# Side-Chain Replacements in a Minibinder Against a Phage Endolysin

The starting design is a helical minibinder of 63 residues that rests its first helix, its loops and its C-terminal end against an endolysin from Caudoviricetes.

Target sequence: MFRKTLRSLGFAPFLITSALAIGGSVGPQPSIAFGAFCEAPAVVKQARPEFHRVVRPLADLISKGEGDYNAVNRGYAGDTPGGIQGLTGMTFENYTVGQVMDMQRRRLFAVGRYQFIPVTLRFAVRMSDVSELDMFTPETQDKLFAALLLYKRPAIGAYIRGNHDLKGWALNELAKEWASVEYRYGRGFYDHIGGNRAHITRAEASEALDVVRTAYSA

Starting design: RRLFSMNDKELKLLEETVMAFIKEYKNENDQDFPEEKFVEELRAKMPEVTEKEAKEIFEFFFG

Predicted starting complex, target first:
């Protein structure tokens, strides 16, 4: 029997994307940041712009619904309007990735421009060339975002890289990763009572995917 | 969690399993991925992974 998608686990009705966070330390960084995971054939490889830079238009769109590089929540969307600077007096670029993970075990839940939750941040770090000793800068956050597209939701990365033509599939995966993205009929995948809609339409996400796919192949 | 205690060899087997599963079950029609099939395939490659752990891994990638 197929298990249904667990929409009932979307406890945060606003900008919270994945409420299933369990804090924990991240292990050593793998050297698979440039993995065959998202590369179909490797017969002809060309020097390419870094993937996190290629996907910048999509990253900017997601940020519109999720927040800026210093955004945080402690379990509920909008509960920390001053971000990390309001809580500690310093911006995220003054902390290592490891220190941010430590804070996620104690006070924080979703962090940064793409609202990484503890389990997601640990995975993105494991699948990237980012070290826990690296500072949690805008570029570090962008690299971790790119790792999610390649390795956590690989249908998105594969679409961007031209490895399939099923845009609807990539759009579904975007909406599953970021609650701000419309899934269907003006509603996010993690819709809630009250009829609030996602801040990013499926059409906007579709256009951003096409922009970054074109940029990848240029 | 089992996902974060995997060594590099285990992580590579997991990536291959996830990729093979995605290629077979493309989610273009809002169909749920077959959790039981994923659990079976993952545990066939990594017998030390329990059924509960494999379901948690499934939820992380496909939930």
């Amino acid at each position: 029997m197929f298990r249904k998608t667990l929409r009932s686990l979307g406890f945060a009705p606003f900008l919270i994307t994945s409420a299933l966070a369990i804090g924990g330390s991240v292990g050593p960084q793998p050297s698979i940041a440039f993995g065959a995971f998202c590369e179909a054939p490797a017969v002809v490889k060309q020097a390419r712009p870094e993937f996190h830079r290629v996907v910048r238009p999509l990253a900017d769109l997601i940020s519109k619904g999720e927040g800026d590089y210093n955004a945080v929540n402690r379990g509920y969307a909008g509960d920390t309007p001053g971000g990390i600077q309001g809580l500690t007096g310093m911006t995220f670029e003054n902390y290592t990735v490891g220190q941010v993970m430590d804070m996620q075990r104690r006070r924080l839940f979703a962090v940064g421009r793409y609202q990484f939750i503890p389990v997601t941040l640990r995975f993105a770090v494991r699948m990237s060339d980012v070290s826990e000793l690296d500072m949690f800068t805008p570029e570090t956050q962008d690299k971790l975002f790119a790792a999610l597209l390649l390795y956590k939701r690989p249908a998105i990365g594969a679409y961007i890289r031209g490895n399939h033509d099923l845009k609807g599939w990539a759009l579904n995966e975007l909406a599953k990763e970021w609650a701000s993205v419309e899934y269907r009929y003006g509603r996010g995948f993690y819709d809630h009572i009250g009829g609030n809609r996602a801040h990013i339409t499926r059409a906007e996400a579709s256009e951003a995917l096409d922009v970054v796919r074109t940029a990848y192949s240029a | 969690r089992r996902l974060f205690s995997m060594n590099d060899k285990e992580l590579k087997l997991l990536e291959e399993t996830v990729m093979a599963f995605i290629k077979e079950y493309k989610n273009e029609n809002d169909q749920d991925f077959p959790e039981e099939k994923f659990v079976e395939e993952l545990r066939a490659k990594m017998p030390e992974v329990t059924e509960k752990e494999a379901k948690e891994i499934f939820e992380f990638f496909f939930g």

All structures here are computed, and every statement about binding is a prediction from a modeled interface, not a measurement.

The binder's Leu3, Phe4, Phe60 and Phe61 gather around target Phe123, while its Asp8 forms a salt bridge with target Arg126. Along the first helix, Glu15 and Met19 meet target Phe37, and Ile22 lies against target Pro154 and Trp169. In the following loop, Asp30 reaches target Tyr183 and Arg184.

Each step alters the parent sequence, meaning the best design so far, and is compared with it. Residues belong to the binder unless identified as the target's.

## The first helix and the aromatic cluster

Step 1, Glu15→Leu, makes predicted binding much stronger. The binder shifts: where glutamate lay against target Phe37, leucine meets target Met127, and Met19 gains contact with target Pro154. A nonpolar side chain probably suits the methionine surface because it can be buried without the cost of stripping water from a charge. Leu15 enters the parent sequence.

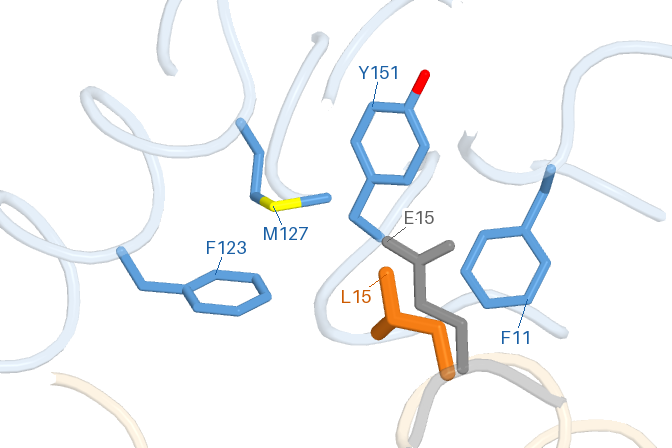
Glu15→Leu, with the old side chain in gray, the new one in orange, and target Phe11, Phe123, Met127 and Tyr151 in blue. The close-ups each come from a single predicted structure, whose polar contacts are dashed; only those that persist from model to model count as bonds in the text.

In step 2, Phe60→Tyr, predicted binding is much weaker. The binder adopts a different pose, in which the ring keeps target Phe123 and Lys152 but exchanges target Val119 for target Val26. Tyrosine adds only a hydroxyl, so this largely nonpolar site may accommodate a polar ring tip poorly. Phe60 stays.

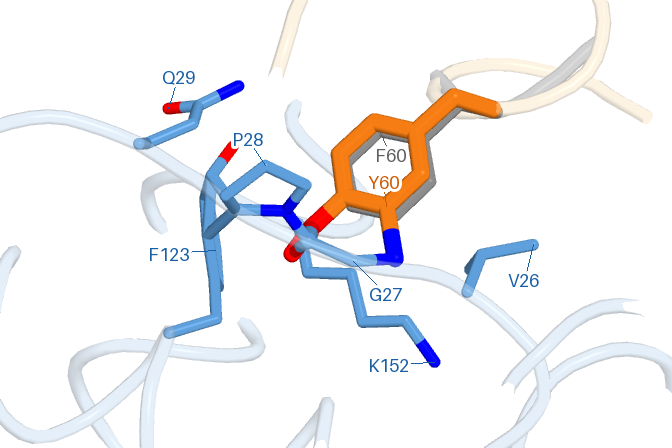
Phe60→Tyr, with target residues including Val26, Phe123 and Lys152.

Step 3, Asp30→Glu, leaves predicted binding about the same. Aspartate hydrogen-bonds to target Tyr183, whereas the longer glutamate only grazes target Trp169, Asn172 and Tyr183. As the binder moves, Phe33 settles against target Trp169, perhaps offsetting the lost bond. Asp30 is retained.

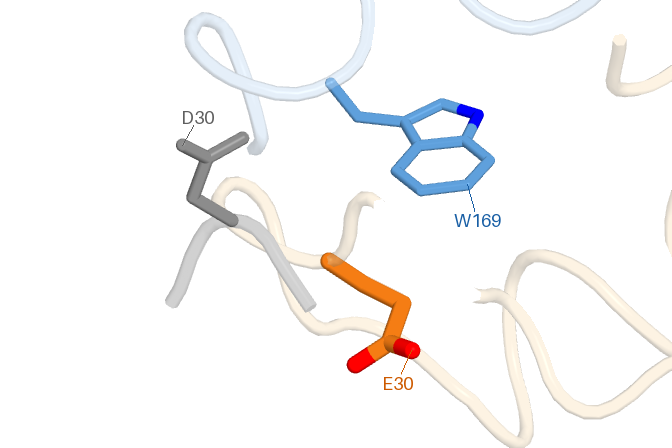
Asp30→Glu beside target Trp169.

With Phe60→Trp in step 4, predicted binding is essentially unchanged. Tryptophan keeps phenylalanine's partners, target Val119, Phe123 and Lys152, so the site apparently has room for a larger, mostly nonpolar ring. Elsewhere, a shift pairs Asp32 with target Lys176 and adds packing against target Trp169 and Pro154, but breaks hydrogen bonds to target Tyr183 and Arg153. The parent sequence keeps phenylalanine.

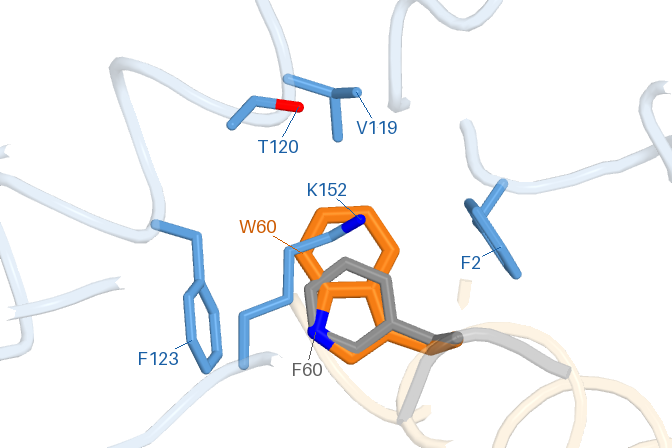
Phe60→Trp, with target residues including Val119, Phe123 and Lys152.

## The N-terminus and the region around the central loop

Step 5 combines Arg1→Leu/Asn29→Asp, and predicted binding is stronger. Neither original residue has a steady partner; the new leucine brushes target Val119, and the aspartate brushes target Tyr183. The binder also moves, bringing Lys26 against target Asp165 and Phe33 against target Trp169. Both replacements make the binder more negative, which may suit a site rich in arginine and lysine, but neither can be credited alone. Both are carried forward.

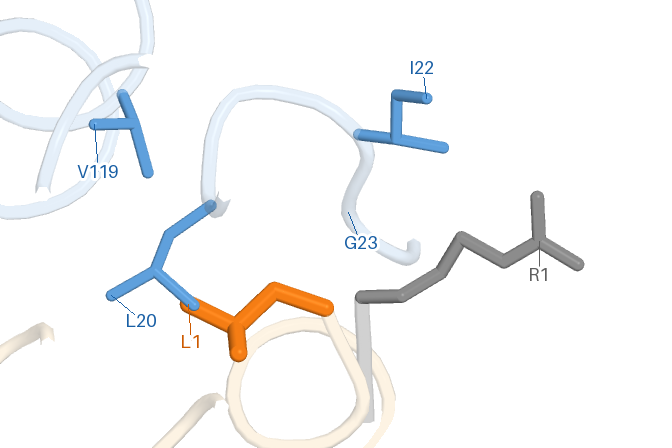
Arg1→Leu near target Leu20, Ile22, Gly23 and Val119.

Step 6, Lys23→Val/Gln31→Met, makes little difference to predicted binding. Valine gives up lysine's faint contact with target Asn163, while methionine lies more fully against target Tyr183 and Phe189 than glutamine does. Methionine generally pairs well with aromatic rings, but no net benefit appears, and the pair is set aside.

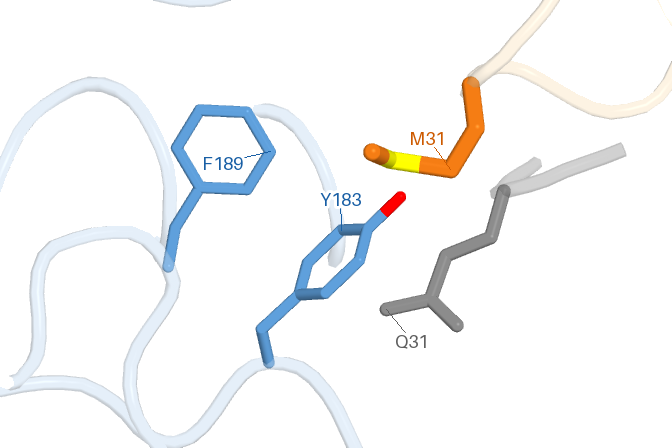
Gln31→Met beside target Tyr183 and Phe189.

Step 7 makes Lys23→Val alone, and predicted binding again holds level. The glancing contact with target Asn163 disappears at no evident cost, which suggests that the previous step did not conceal a large gain and an equal loss. Lys23 remains.

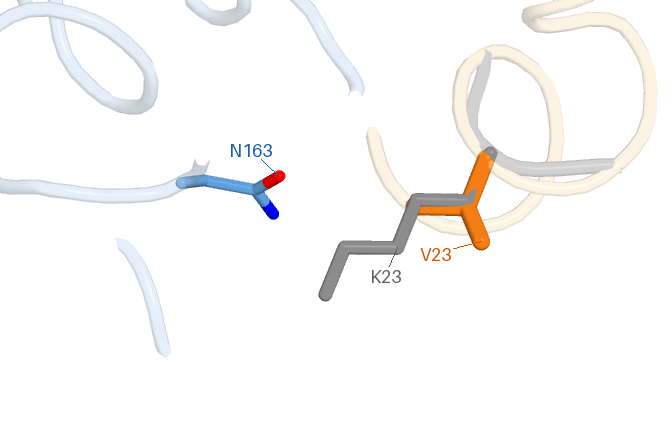
Lys23→Val near target Asn163.

## The aromatic cluster and its neighboring loop

After Phe60→Arg in step 8, predicted binding is much weaker. Phenylalanine nestles among target Val119, Phe123 and Lys152, but the arginine variant cannot be placed reliably, so its contacts are unknown. Taken with tyrosine and tryptophan, the result suggests that this site tolerates extra bulk better than a polar or charged tip. The replacement is dropped.

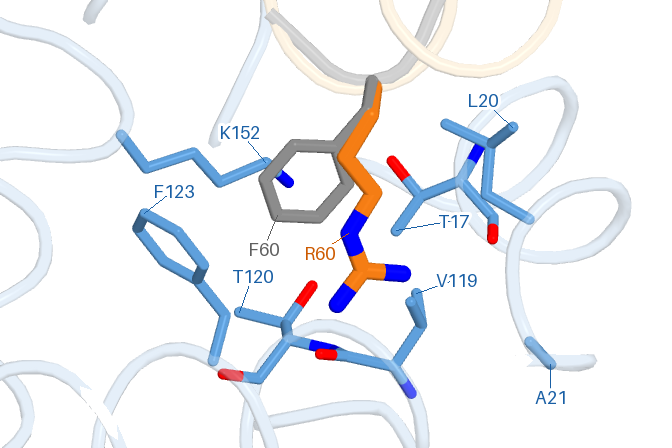
Phe60→Arg laid onto the parent's pose, with target residues including Val119, Phe123 and Lys152.

Ser5→Glu, step 9, has no clear effect on predicted binding. Although the binder shifts, neither side chain makes lasting contact with the target, and the added charge probably stays in water. Ser5 is kept.

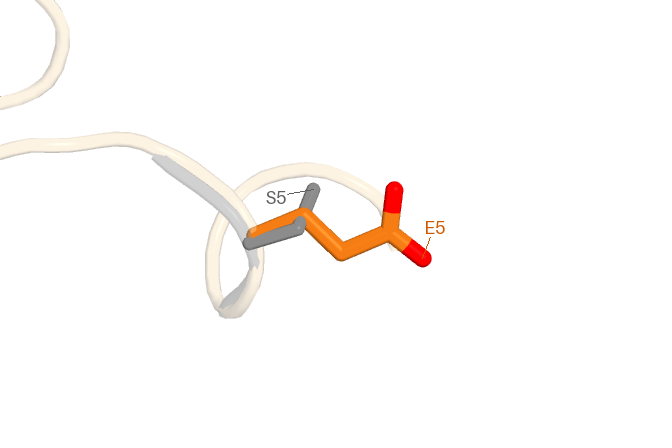
Ser5→Glu, with no target residue close enough to be drawn.

## The surface around target Trp169

Step 10, Pro34→Leu, strengthens predicted binding. Proline has no steady partner, whereas leucine lies against target Trp169, which Phe33 now leaves. In the adjusted pose, Ile22 reaches target Leu166, Asp29 forms a salt bridge with target Arg184, and Gln31 hydrogen-bonds to target Lys176. Leucine plausibly covers the broad indole ring well, though removing proline's constraint on the second helix may also contribute. Leu34 joins the parent sequence.

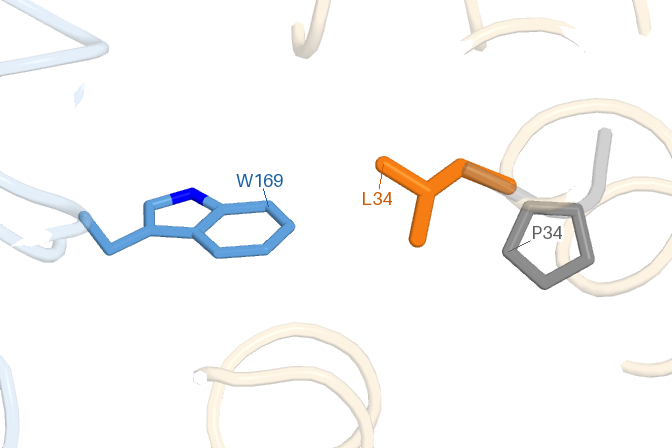
Pro34→Leu beside target Trp169.

In step 11, Ile22→Phe, predicted binding becomes much weaker. Isoleucine fits among target Pro154, Leu166 and Trp169; phenylalanine loses the leucine and meets target Glu173 instead. The salt bridge from Lys26 to target Asp165 and the hydrogen bond from Glu59 to target Tyr190 also disappear. The rigid ring seems too large for this niche and may push the binder out of register. Ile22 stays.

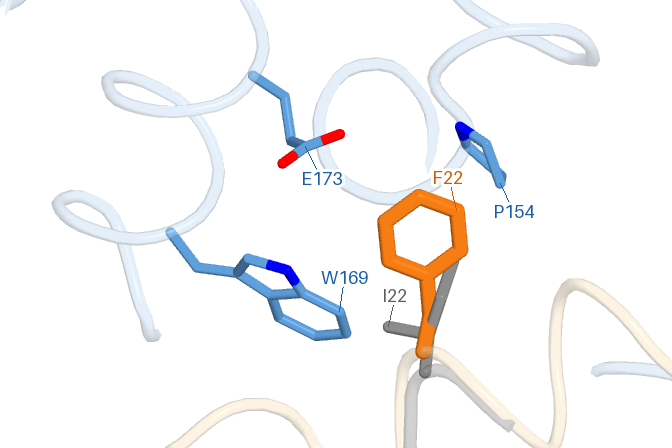
Ile22→Phe with target Pro154, Trp169 and Glu173.

## Contacts along the loops and helices

Step 12, Leu3→Met/Asp29→Glu, gives similar predicted binding. Methionine preserves the contact with target Phe123, and glutamate preserves the salt bridge to target Arg184. Each replacement conserves the chemistry of its position, which probably explains the tolerance. Neither is adopted.

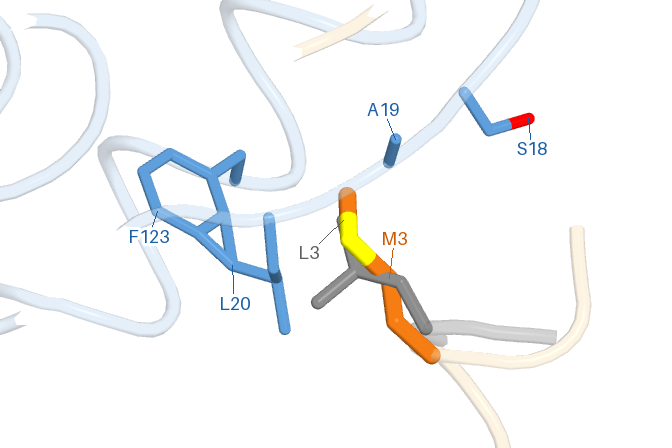
Leu3→Met near target Ser18, Ala19, Leu20 and Phe123.

With Phe62→Met in step 13, predicted binding scarcely moves. Both side chains rest on target Trp169, and the backbone hydrogen bond to target Lys176 persists, although Glu59 loses its bond to target Tyr190. A flexible nonpolar chain can apparently stand in for the ring. The parent sequence keeps Phe62.

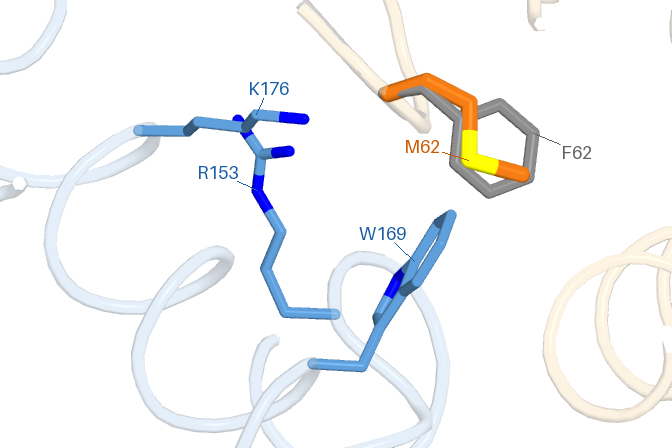
Phe62→Met with target Arg153, Trp169 and Lys176.

Step 14 makes Gln31→Met alone, and predicted binding is about the same. In this parent, glutamine hydrogen-bonds to target Lys176 and lies against target Phe189; methionine only skims target Arg3 and Lys176. The links from Asp29 to target Arg184 and from Glu59 to target Tyr190 also lapse. The contacts do not explain why these losses cost so little. Gln31 remains.

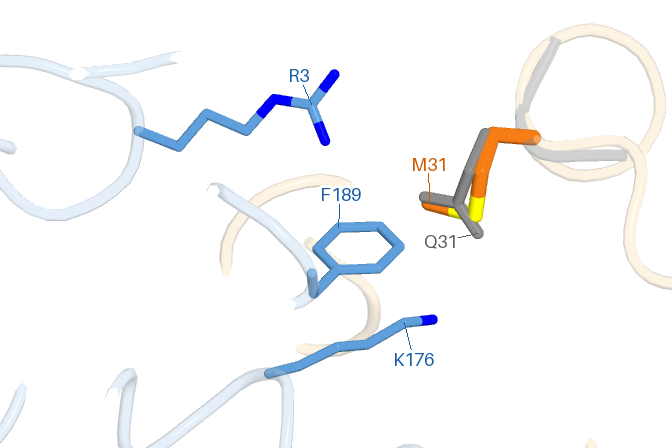
Gln31→Met with target Arg3, Lys176 and Phe189.

Leu11→Ile in step 15 is neutral for predicted binding. Isoleucine keeps leucine's contact with target Arg126 and adds target Met127, but the two isomers probably bury similar amounts of nonpolar surface. Leu11 is retained.

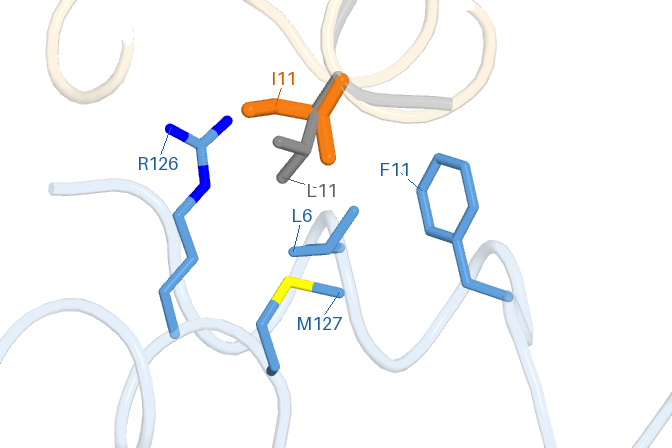
Leu11→Ile among target Leu6, Phe11, Arg126 and Met127.

Step 16, Glu59→Met, leaves predicted binding near that of the parent. As the pose shifts, a hydrogen bond to target Tyr190 gives way to nonpolar contact with target Leu9. The two interactions may be of similar, modest value. Glu59 stays.

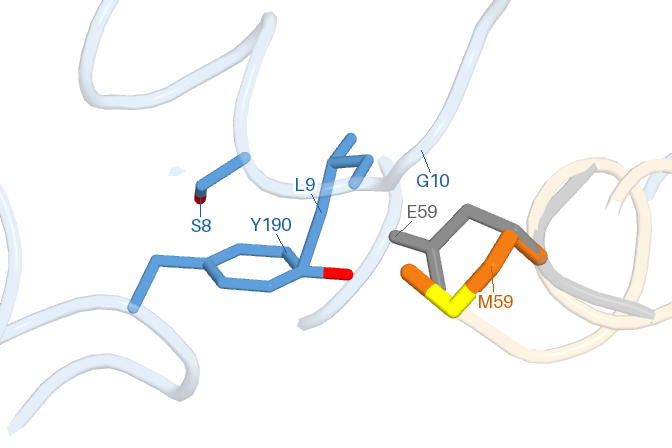
Glu59→Met with target Ser8, Leu9, Gly10 and Tyr190.

In step 17, Asp29→Ala, predicted binding shows no appreciable change. Alanine cannot maintain the salt bridge to target Arg184, and Glu59 again releases target Tyr190. Exposed polar pairs often contribute little because water competes for both partners, and that may be the case here. Asp29 is kept.

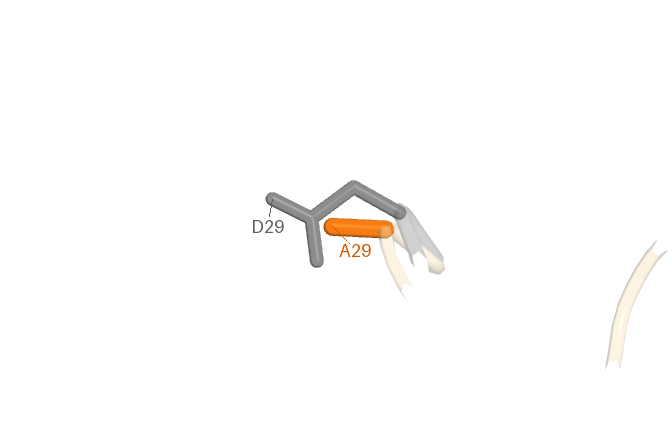
Asp29→Ala, with no target residue near enough to be shown.

## The whole interface

The best design in the series carries Arg1→Leu/Glu15→Leu/Asn29→Asp/Pro34→Leu. Its predicted binding is much stronger than that of the starting design, and its interface is modeled with confidence.

Final design: LRLFSMNDKELKLLLETVMAFIKEYKNEDDQDFLEEKFVEELRAKMPEVTEKEAKEIFEFFFG

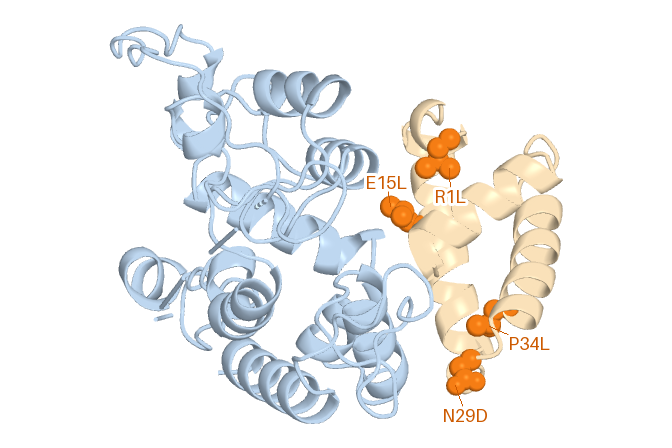
The final complex, with the target in pale blue, the binder in pale orange, and side chains that differ from the start as orange spheres.

The predictions favor a binder that covers two nonpolar patches. Around target Val119, Phe123 and Met127, they favor leucine over glutamate at position 15 and phenylalanine or tryptophan at position 60, with Leu3, Phe4 and Phe61 completing the modeled cluster. Around target Pro154, Leu166 and Trp169, they favor a compact isoleucine at position 22, leucine over proline at position 34, and a sizable nonpolar residue, phenylalanine or methionine, at position 62.

Leu1 and Asp29 are favored as a pair, although position 29 also accepts alanine in the final design. The polar side chains at positions 30, 31 and 59 likewise tolerate the replacements tried, while the salt bridge from Asp8 to target Arg126 remains untested. The predictions argue most strongly against a hydroxyl-bearing or positively charged side chain at position 60 and a bulky ring at position 22.